The starting design was a nanobody against a DUF6916 domain-containing protein. Computed models of the interface, not experiments, supplied every structure and binding outcome described here. Residues are numbered sequentially along each chain, not by an antibody scheme.

Target sequence: MSDRLSISDFMGHVDPLFRVIRETGETVELRLIEAKPLRLHNAPPAAGEREPFSLIFRGPFQVGLPQQIHSLKHEAFGELTLFLVPLGAEGDPEGTHYQAVFN

Starting nanobody: QVQLQESGGGLVQPGGSLRLSCSASGSTSGIVVLGWYRQALGKQRELVANILIDDYIYYIDSVKGRFTISRDNAKNMVYLQMNSLKPEDTAVYFCNAVVPGPRNPFRQQMYWGQGTQVTVSS

The binder's CDR3 loop lay along a target strand, where Phe106 and Gln108 formed backbone hydrogen bonds with target Thr81. Phe106 also filled a hydrophobic pocket lined by target Leu5, Phe10, Phe77, Leu80 and Phe102. CDR1 covered the end of the target chain, Val101 to Asn103, while CDR2 reached target Leu38, Leu40 and Val85. This design was the first lead.

## Mutant 1

When Ile53Asn, Tyr56Phe and Phe106Ile were introduced, predicted binding weakened greatly. Binder Ile53 had rested against target Leu40, Pro52 and Val101, and Tyr56 had grazed target Val85 and Leu87. The mutant could not be placed reliably, but disturbing both the patch at 53 and the pocket at 106 was a plausible cause.

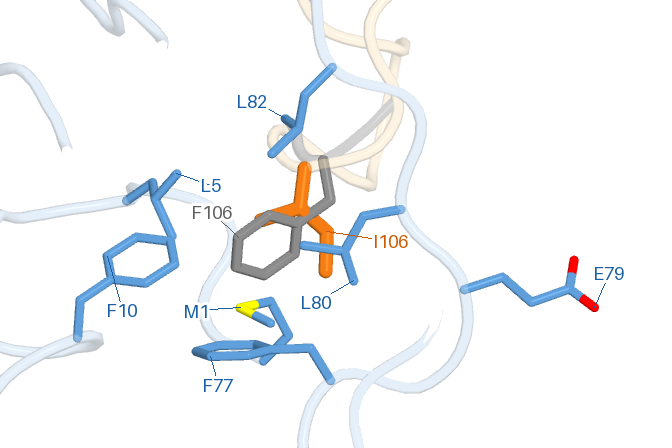
Phe106Ile near target Leu5, Phe10, Phe77 and Leu80, with the old side chain gray, the new one orange and target residues blue. Throughout, dashed lines are the polar contacts of just the one model drawn; the text counts only contacts that most of the models share.

## Mutant 2

Gly30Val, Ile31Phe and Tyr58Met yielded a binder predicted to grip about as firmly as the current lead. In CDR1, Val30 leaned on target Asn103, while Phe31 lost isoleucine's faint contact with it. In CDR2, Met58 met target Gln67 as tyrosine had.

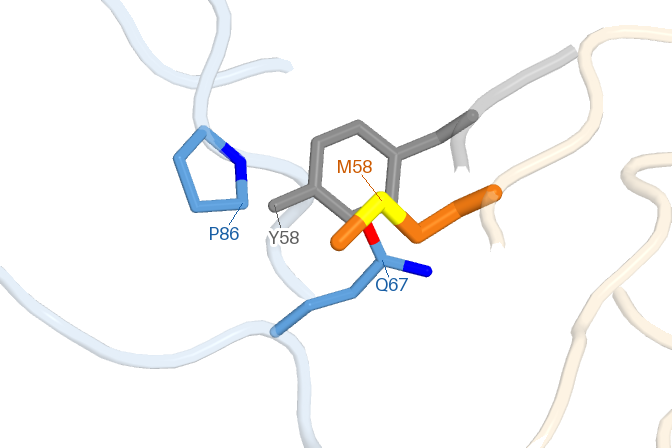
Tyr58Met beside target Gln67 and Pro86.

## Mutant 3

Introducing Val32Tyr, Asp54Pro and Phe106Thr brought a decline in predicted binding. Binder Tyr32 still covered target Val101 to Asn103, and Pro54 extended its contact from target Leu38 to Arg39 and Leu40. Thr106 kept its backbone bonding but packed only against target Leu80, making the vacated pocket the likeliest cause.

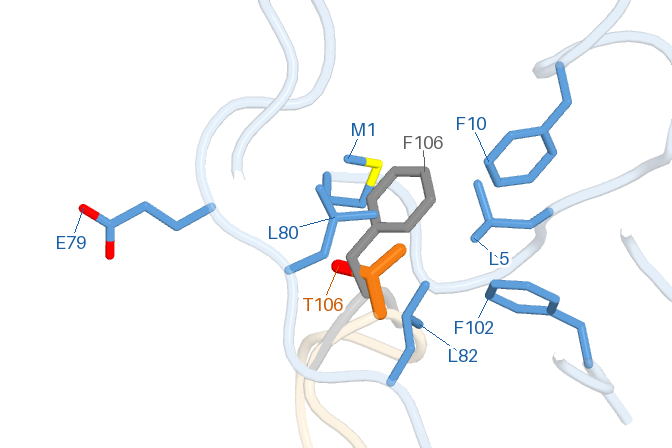
Phe106Thr near target Leu5, Phe10, Leu80 and Phe102.

## Mutant 4

With Gly30Val alone in place, computed binding was about the same as for the current lead. Valine made fuller contact with target Asn103 than glycine had, but nonpolar packing against this polar residue apparently added little.

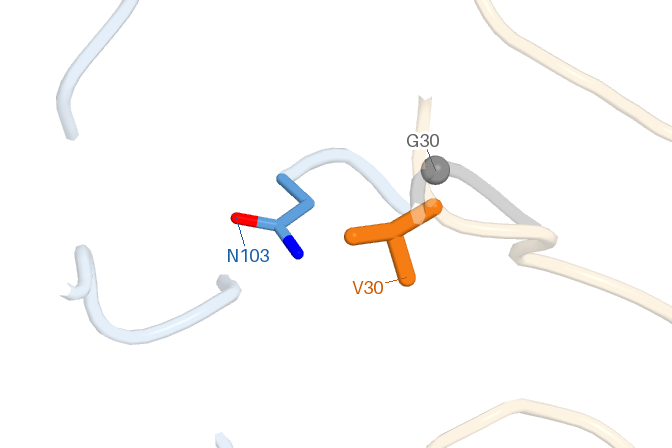
Gly30Val beside target Asn103.

## Mutant 5

The Gly30Val, Val33Gly and Phe106Ile mutant was, as modelled, a weaker binder. Val30 again met target Asn103, but Gly33 gave up valine's contact with target Phe83. Ile106, which like threonine branches close to the backbone, reached only Leu80 in the target pocket. Either loss could have been responsible.

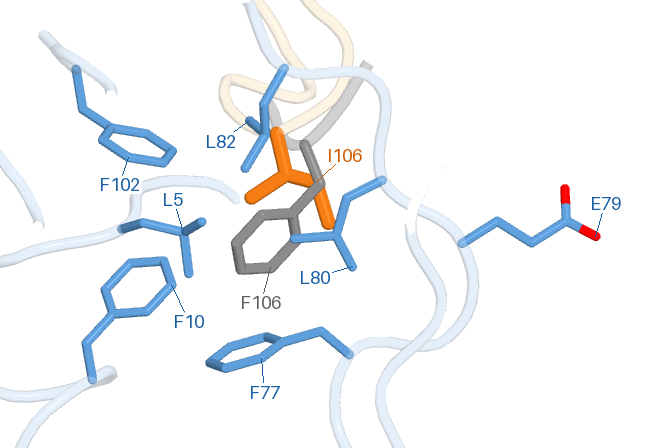
Phe106Ile near target Leu5, Phe10, Phe77, Leu80 and Phe102.

## Mutant 6

When Arg107Leu was introduced, predicted binding improved, and this mutant became the current lead. The CDR3 arginine had formed a salt bridge with target Glu79; leucine packed against target Leu80 instead. Exposed salt bridges compete with water, so the exchange may have been favorable. Contacts gained elsewhere could also have helped: the backbone of binder Gly30 bonded to target Asn103, and binder Asp55 met target His41.

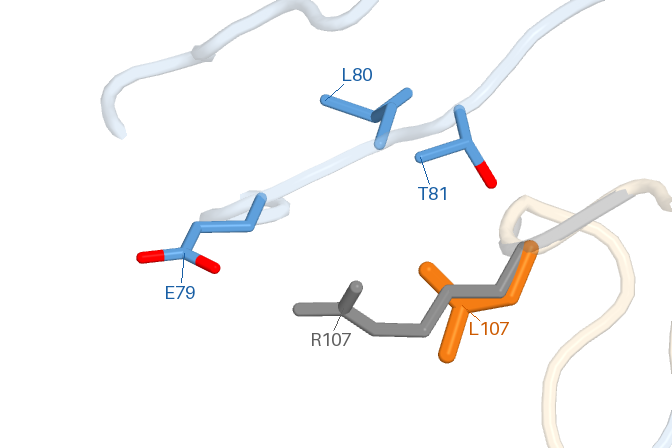
Arg107Leu beside target Glu79, Leu80 and Thr81.

## Mutant 7

Gly30Ser, Asp54Asn and Leu107Arg yielded a binder expected to grip about as firmly as the current lead, which was retained. Binder Ser30 kept the backbone bond to target Asn103, Asn54 stayed against target Leu38, and Arg107 regained target Glu79. The contacts did not explain why restoring arginine cost nothing here; leucine's advantage may have depended on context.

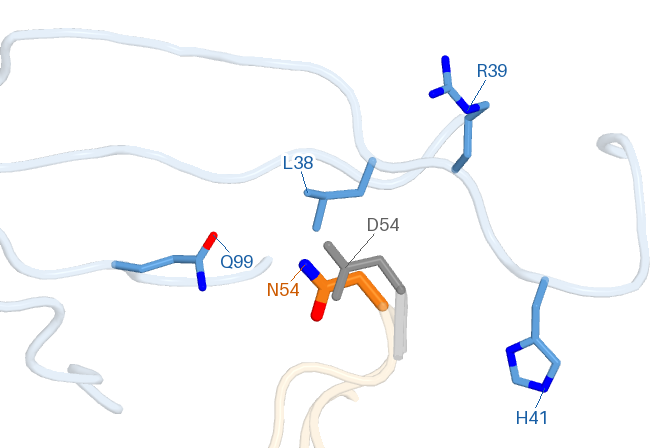
Asp54Asn near target Leu38, Arg39 and His41.

## Mutant 8

Introducing Ile53Leu, Pro100Asn and Arg103Lys brought an improvement in predicted binding, and all three were carried forward. Binder Leu53 kept target Leu40 while trading target Leu38 and Pro52 for Asn103. In CDR3, Asn100 hydrogen-bonded to the backbone of target Asn103, which proline had only brushed, and Lys103 remained peripheral. The new bond may have helped offset the lost contacts of binder Gly30, Leu52 and Asp55 with target Asn103, Val101 and His41, respectively.

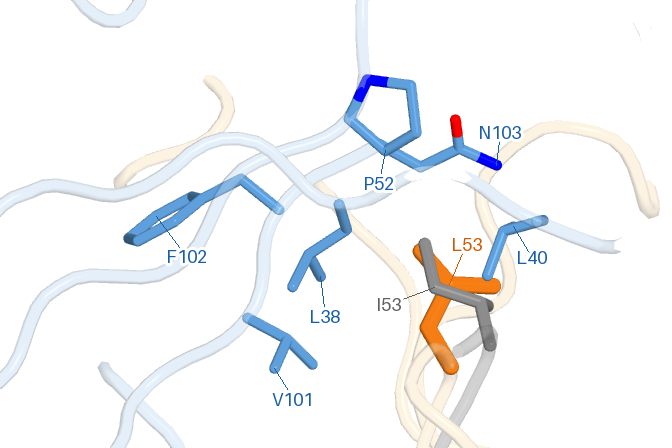
Ile53Leu near target Leu38, Leu40, Pro52 and Asn103.

## Mutant 9

With Lys103Arg in place, computed binding was about the same, and the current lead stood. Both binder side chains merely grazed target Asp3. This reversal suggested that the preceding gain had come from position 53, position 100 or both.

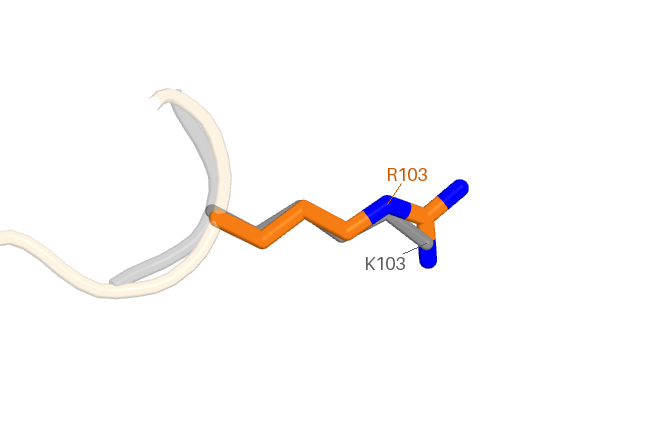
Lys103Arg, with no target residue close enough to be drawn.

## Mutant 10

The Leu52Tyr, Leu53Ser and Val98Thr mutant was, as modelled, a far weaker binder. The original side chains had met target Val85, Leu40 and Phe83, respectively. No trustworthy complex emerged, but each replacement brought a hydroxyl to a greasy surface, where burying it would probably be costly.

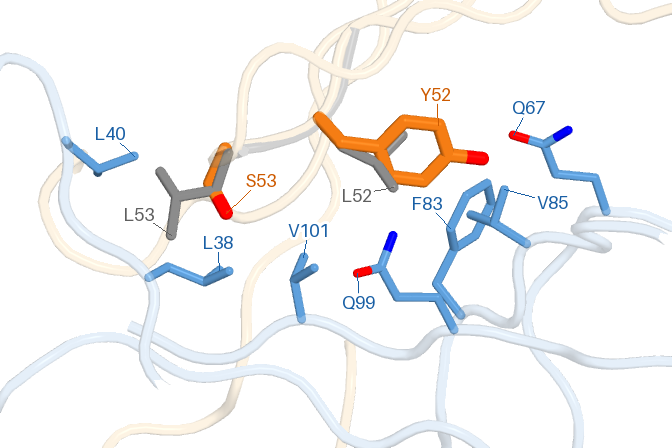
Leu52Tyr and Leu53Ser, laid onto the current lead's pose, near target Leu40, Val85 and Val101.

## Mutant 11

When Asn104Leu was introduced, predicted binding weakened. Neither side chain touched the target consistently, so the contacts offered no explanation. The binder's asparagine may have helped shape the CDR3 loop.

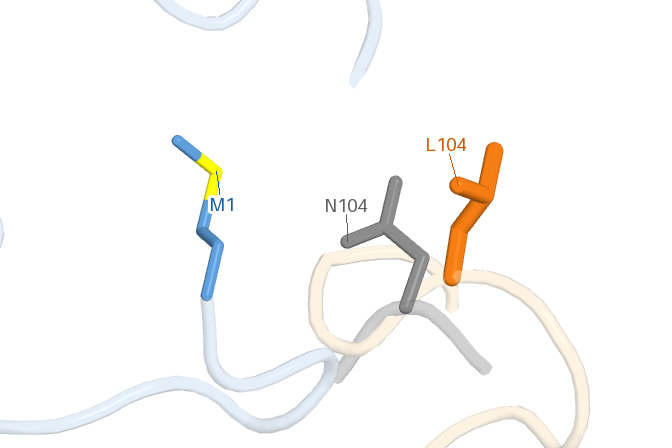
Asn104Leu near target Met1.

## Mutant 12

Asn50Lys, Asn100Gly and Met110Val yielded a binder predicted to grip far less firmly. Binder Asn50 had hydrogen-bonded to target Gln67, Asn100 had bonded to target Asn103, and Met110 had covered target Ile69 and Phe83. All these contacts were put at risk, but the mutant's placement was too uncertain to show which mattered.

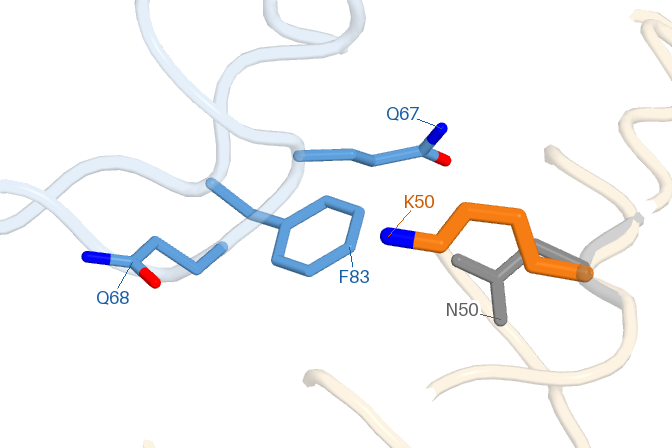
Asn50Lys, laid onto the current lead's pose, near target Gln67, Gln68 and Phe83.

## Mutant 13

Introducing Ser29Asn, Leu52Gly and Asn100Asp brought no real shift in predicted binding, leaving the current lead in place. Binder Asn29 and Asp100 both preserved their predecessors' hydrogen bonds to target Asn103. Gly52 abandoned target Val85, suggesting that this contact was dispensable in this combination.

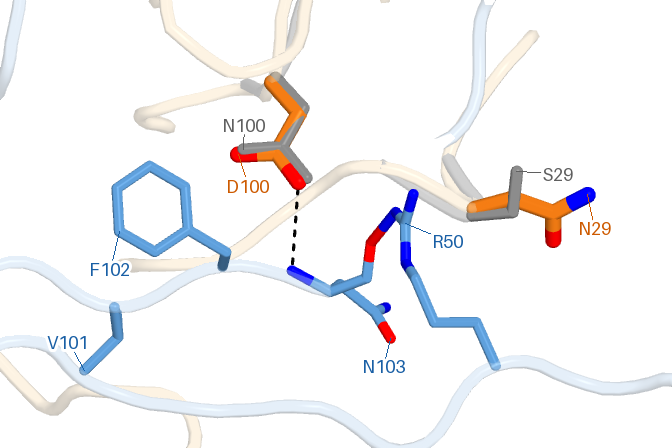
Asn100Asp and Ser29Asn near target Arg50, Val101, Phe102 and Asn103.

## Mutant 14

With Ser29Gly, Leu52Phe and Leu107Arg in place, computed binding was weaker than for the current lead. Binder Gly29 kept its backbone bond to target Asn103, and Asn100 gained a bond there. Arg107 left target Leu80 without restoring the salt bridge. Phe52 reached target Phe83 as well as Val85, but binder Tyr56 lost the packing it had by then developed with target Val85 and Leu87, perhaps displaced by the new ring.

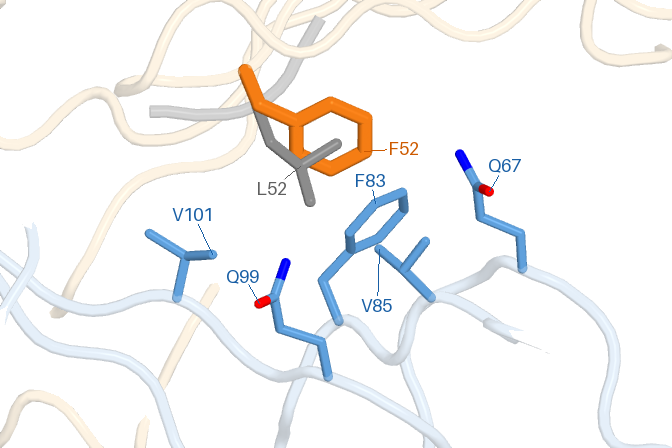
Leu52Phe near target Phe83, Val85 and Val101.

## Mutant 15

The Leu52Glu, Leu53Trp and Asn100Val mutant was, as modelled, a far weaker binder. Binder Glu52 exchanged target Val85 for a hydrogen bond to Gln99, Trp53 kept target Leu40 but traded Asn103 for Pro52, and Val100 lost the bond to target Asn103. Binder Asn50 and Tyr56 also lost their contacts, suggesting that the added charge and bulk had unsettled CDR2.

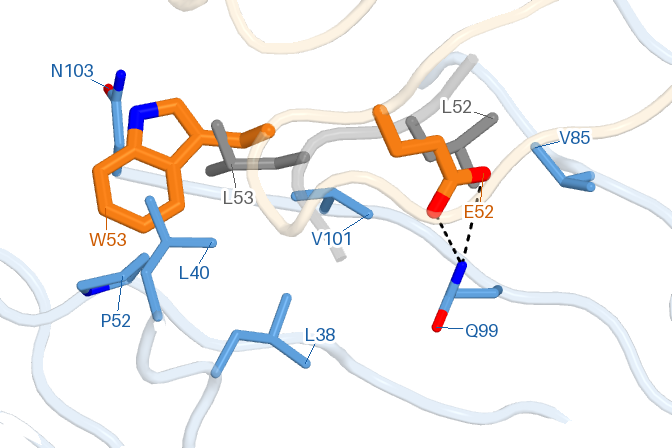
Leu53Trp and Leu52Glu near target Leu40, Pro52, Val85 and Gln99.

## Mutant 16

When Tyr58Trp, Lys103Arg and Phe106Leu were introduced, predicted binding improved, and all three were kept. Binder Leu106 lost target Phe10 but retained the rest of the pocket and the backbone bonding to target Thr81. Branching farther out than isoleucine or threonine probably let it reach deeper. Trp58 touched target Gln67 more lightly than tyrosine had, Arg103 still grazed target Asp3, and binder Leu52 regained target Val101. Lys103Arg had been neutral alone, but the other replacements' contributions could not be separated.

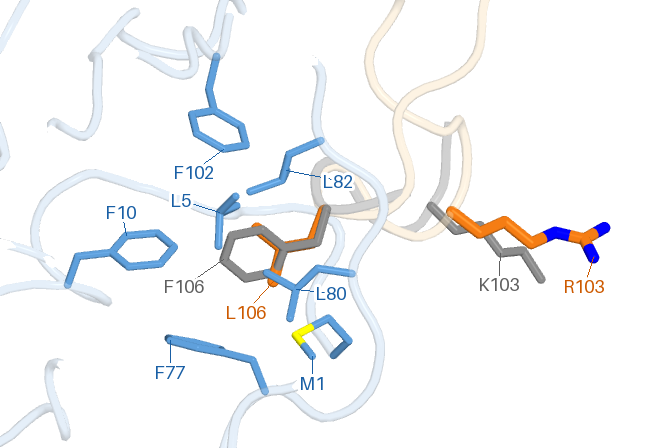
Phe106Leu and Lys103Arg, shown with target Leu5, Phe10, Phe77, Leu80 and Phe102.

## What the target wanted

Mutant 16 was the best design overall, with a confidently modelled interface and far stronger predicted binding than the start. It carried Ile53Leu, Tyr58Trp, Pro100Asn, Phe106Leu and Arg107Leu.

Final nanobody: QVQLQESGGGLVQPGGSLRLSCSASGSTSGIVVLGWYRQALGKQRELVANILLDDYIWYIDSVKGRFTISRDNAKNMVYLQMNSLKPEDTAVYFCNAVVNGPRNPLLQQMYWGQGTQVTVSS

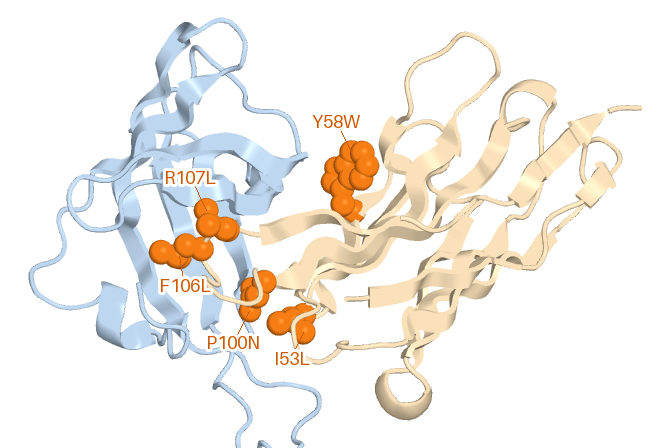
The final complex, with the target pale blue, the binder pale orange and side chains that differ from the start as orange spheres.

The predictions favored a CDR3 paired with the target strand at Thr81 through binder positions 106 and 108. They favored leucine or phenylalanine at 106 to fill the pocket and, less consistently, leucine at 107 against target Leu80. Leucine or isoleucine at binder position 53 suited target Leu40, while asparagine or aspartate at 100 could bond to target Asn103. Binder Val33, Val98 and Met110 covered target Phe83 in every lead, although none was tested alone.

The predictions disfavored leucine at binder position 104. On evidence from combined replacements only, they also argued against isoleucine or threonine at 106, polar or very bulky residues at 53, aromatic or acidic residues at 52, and glycine or valine at 100.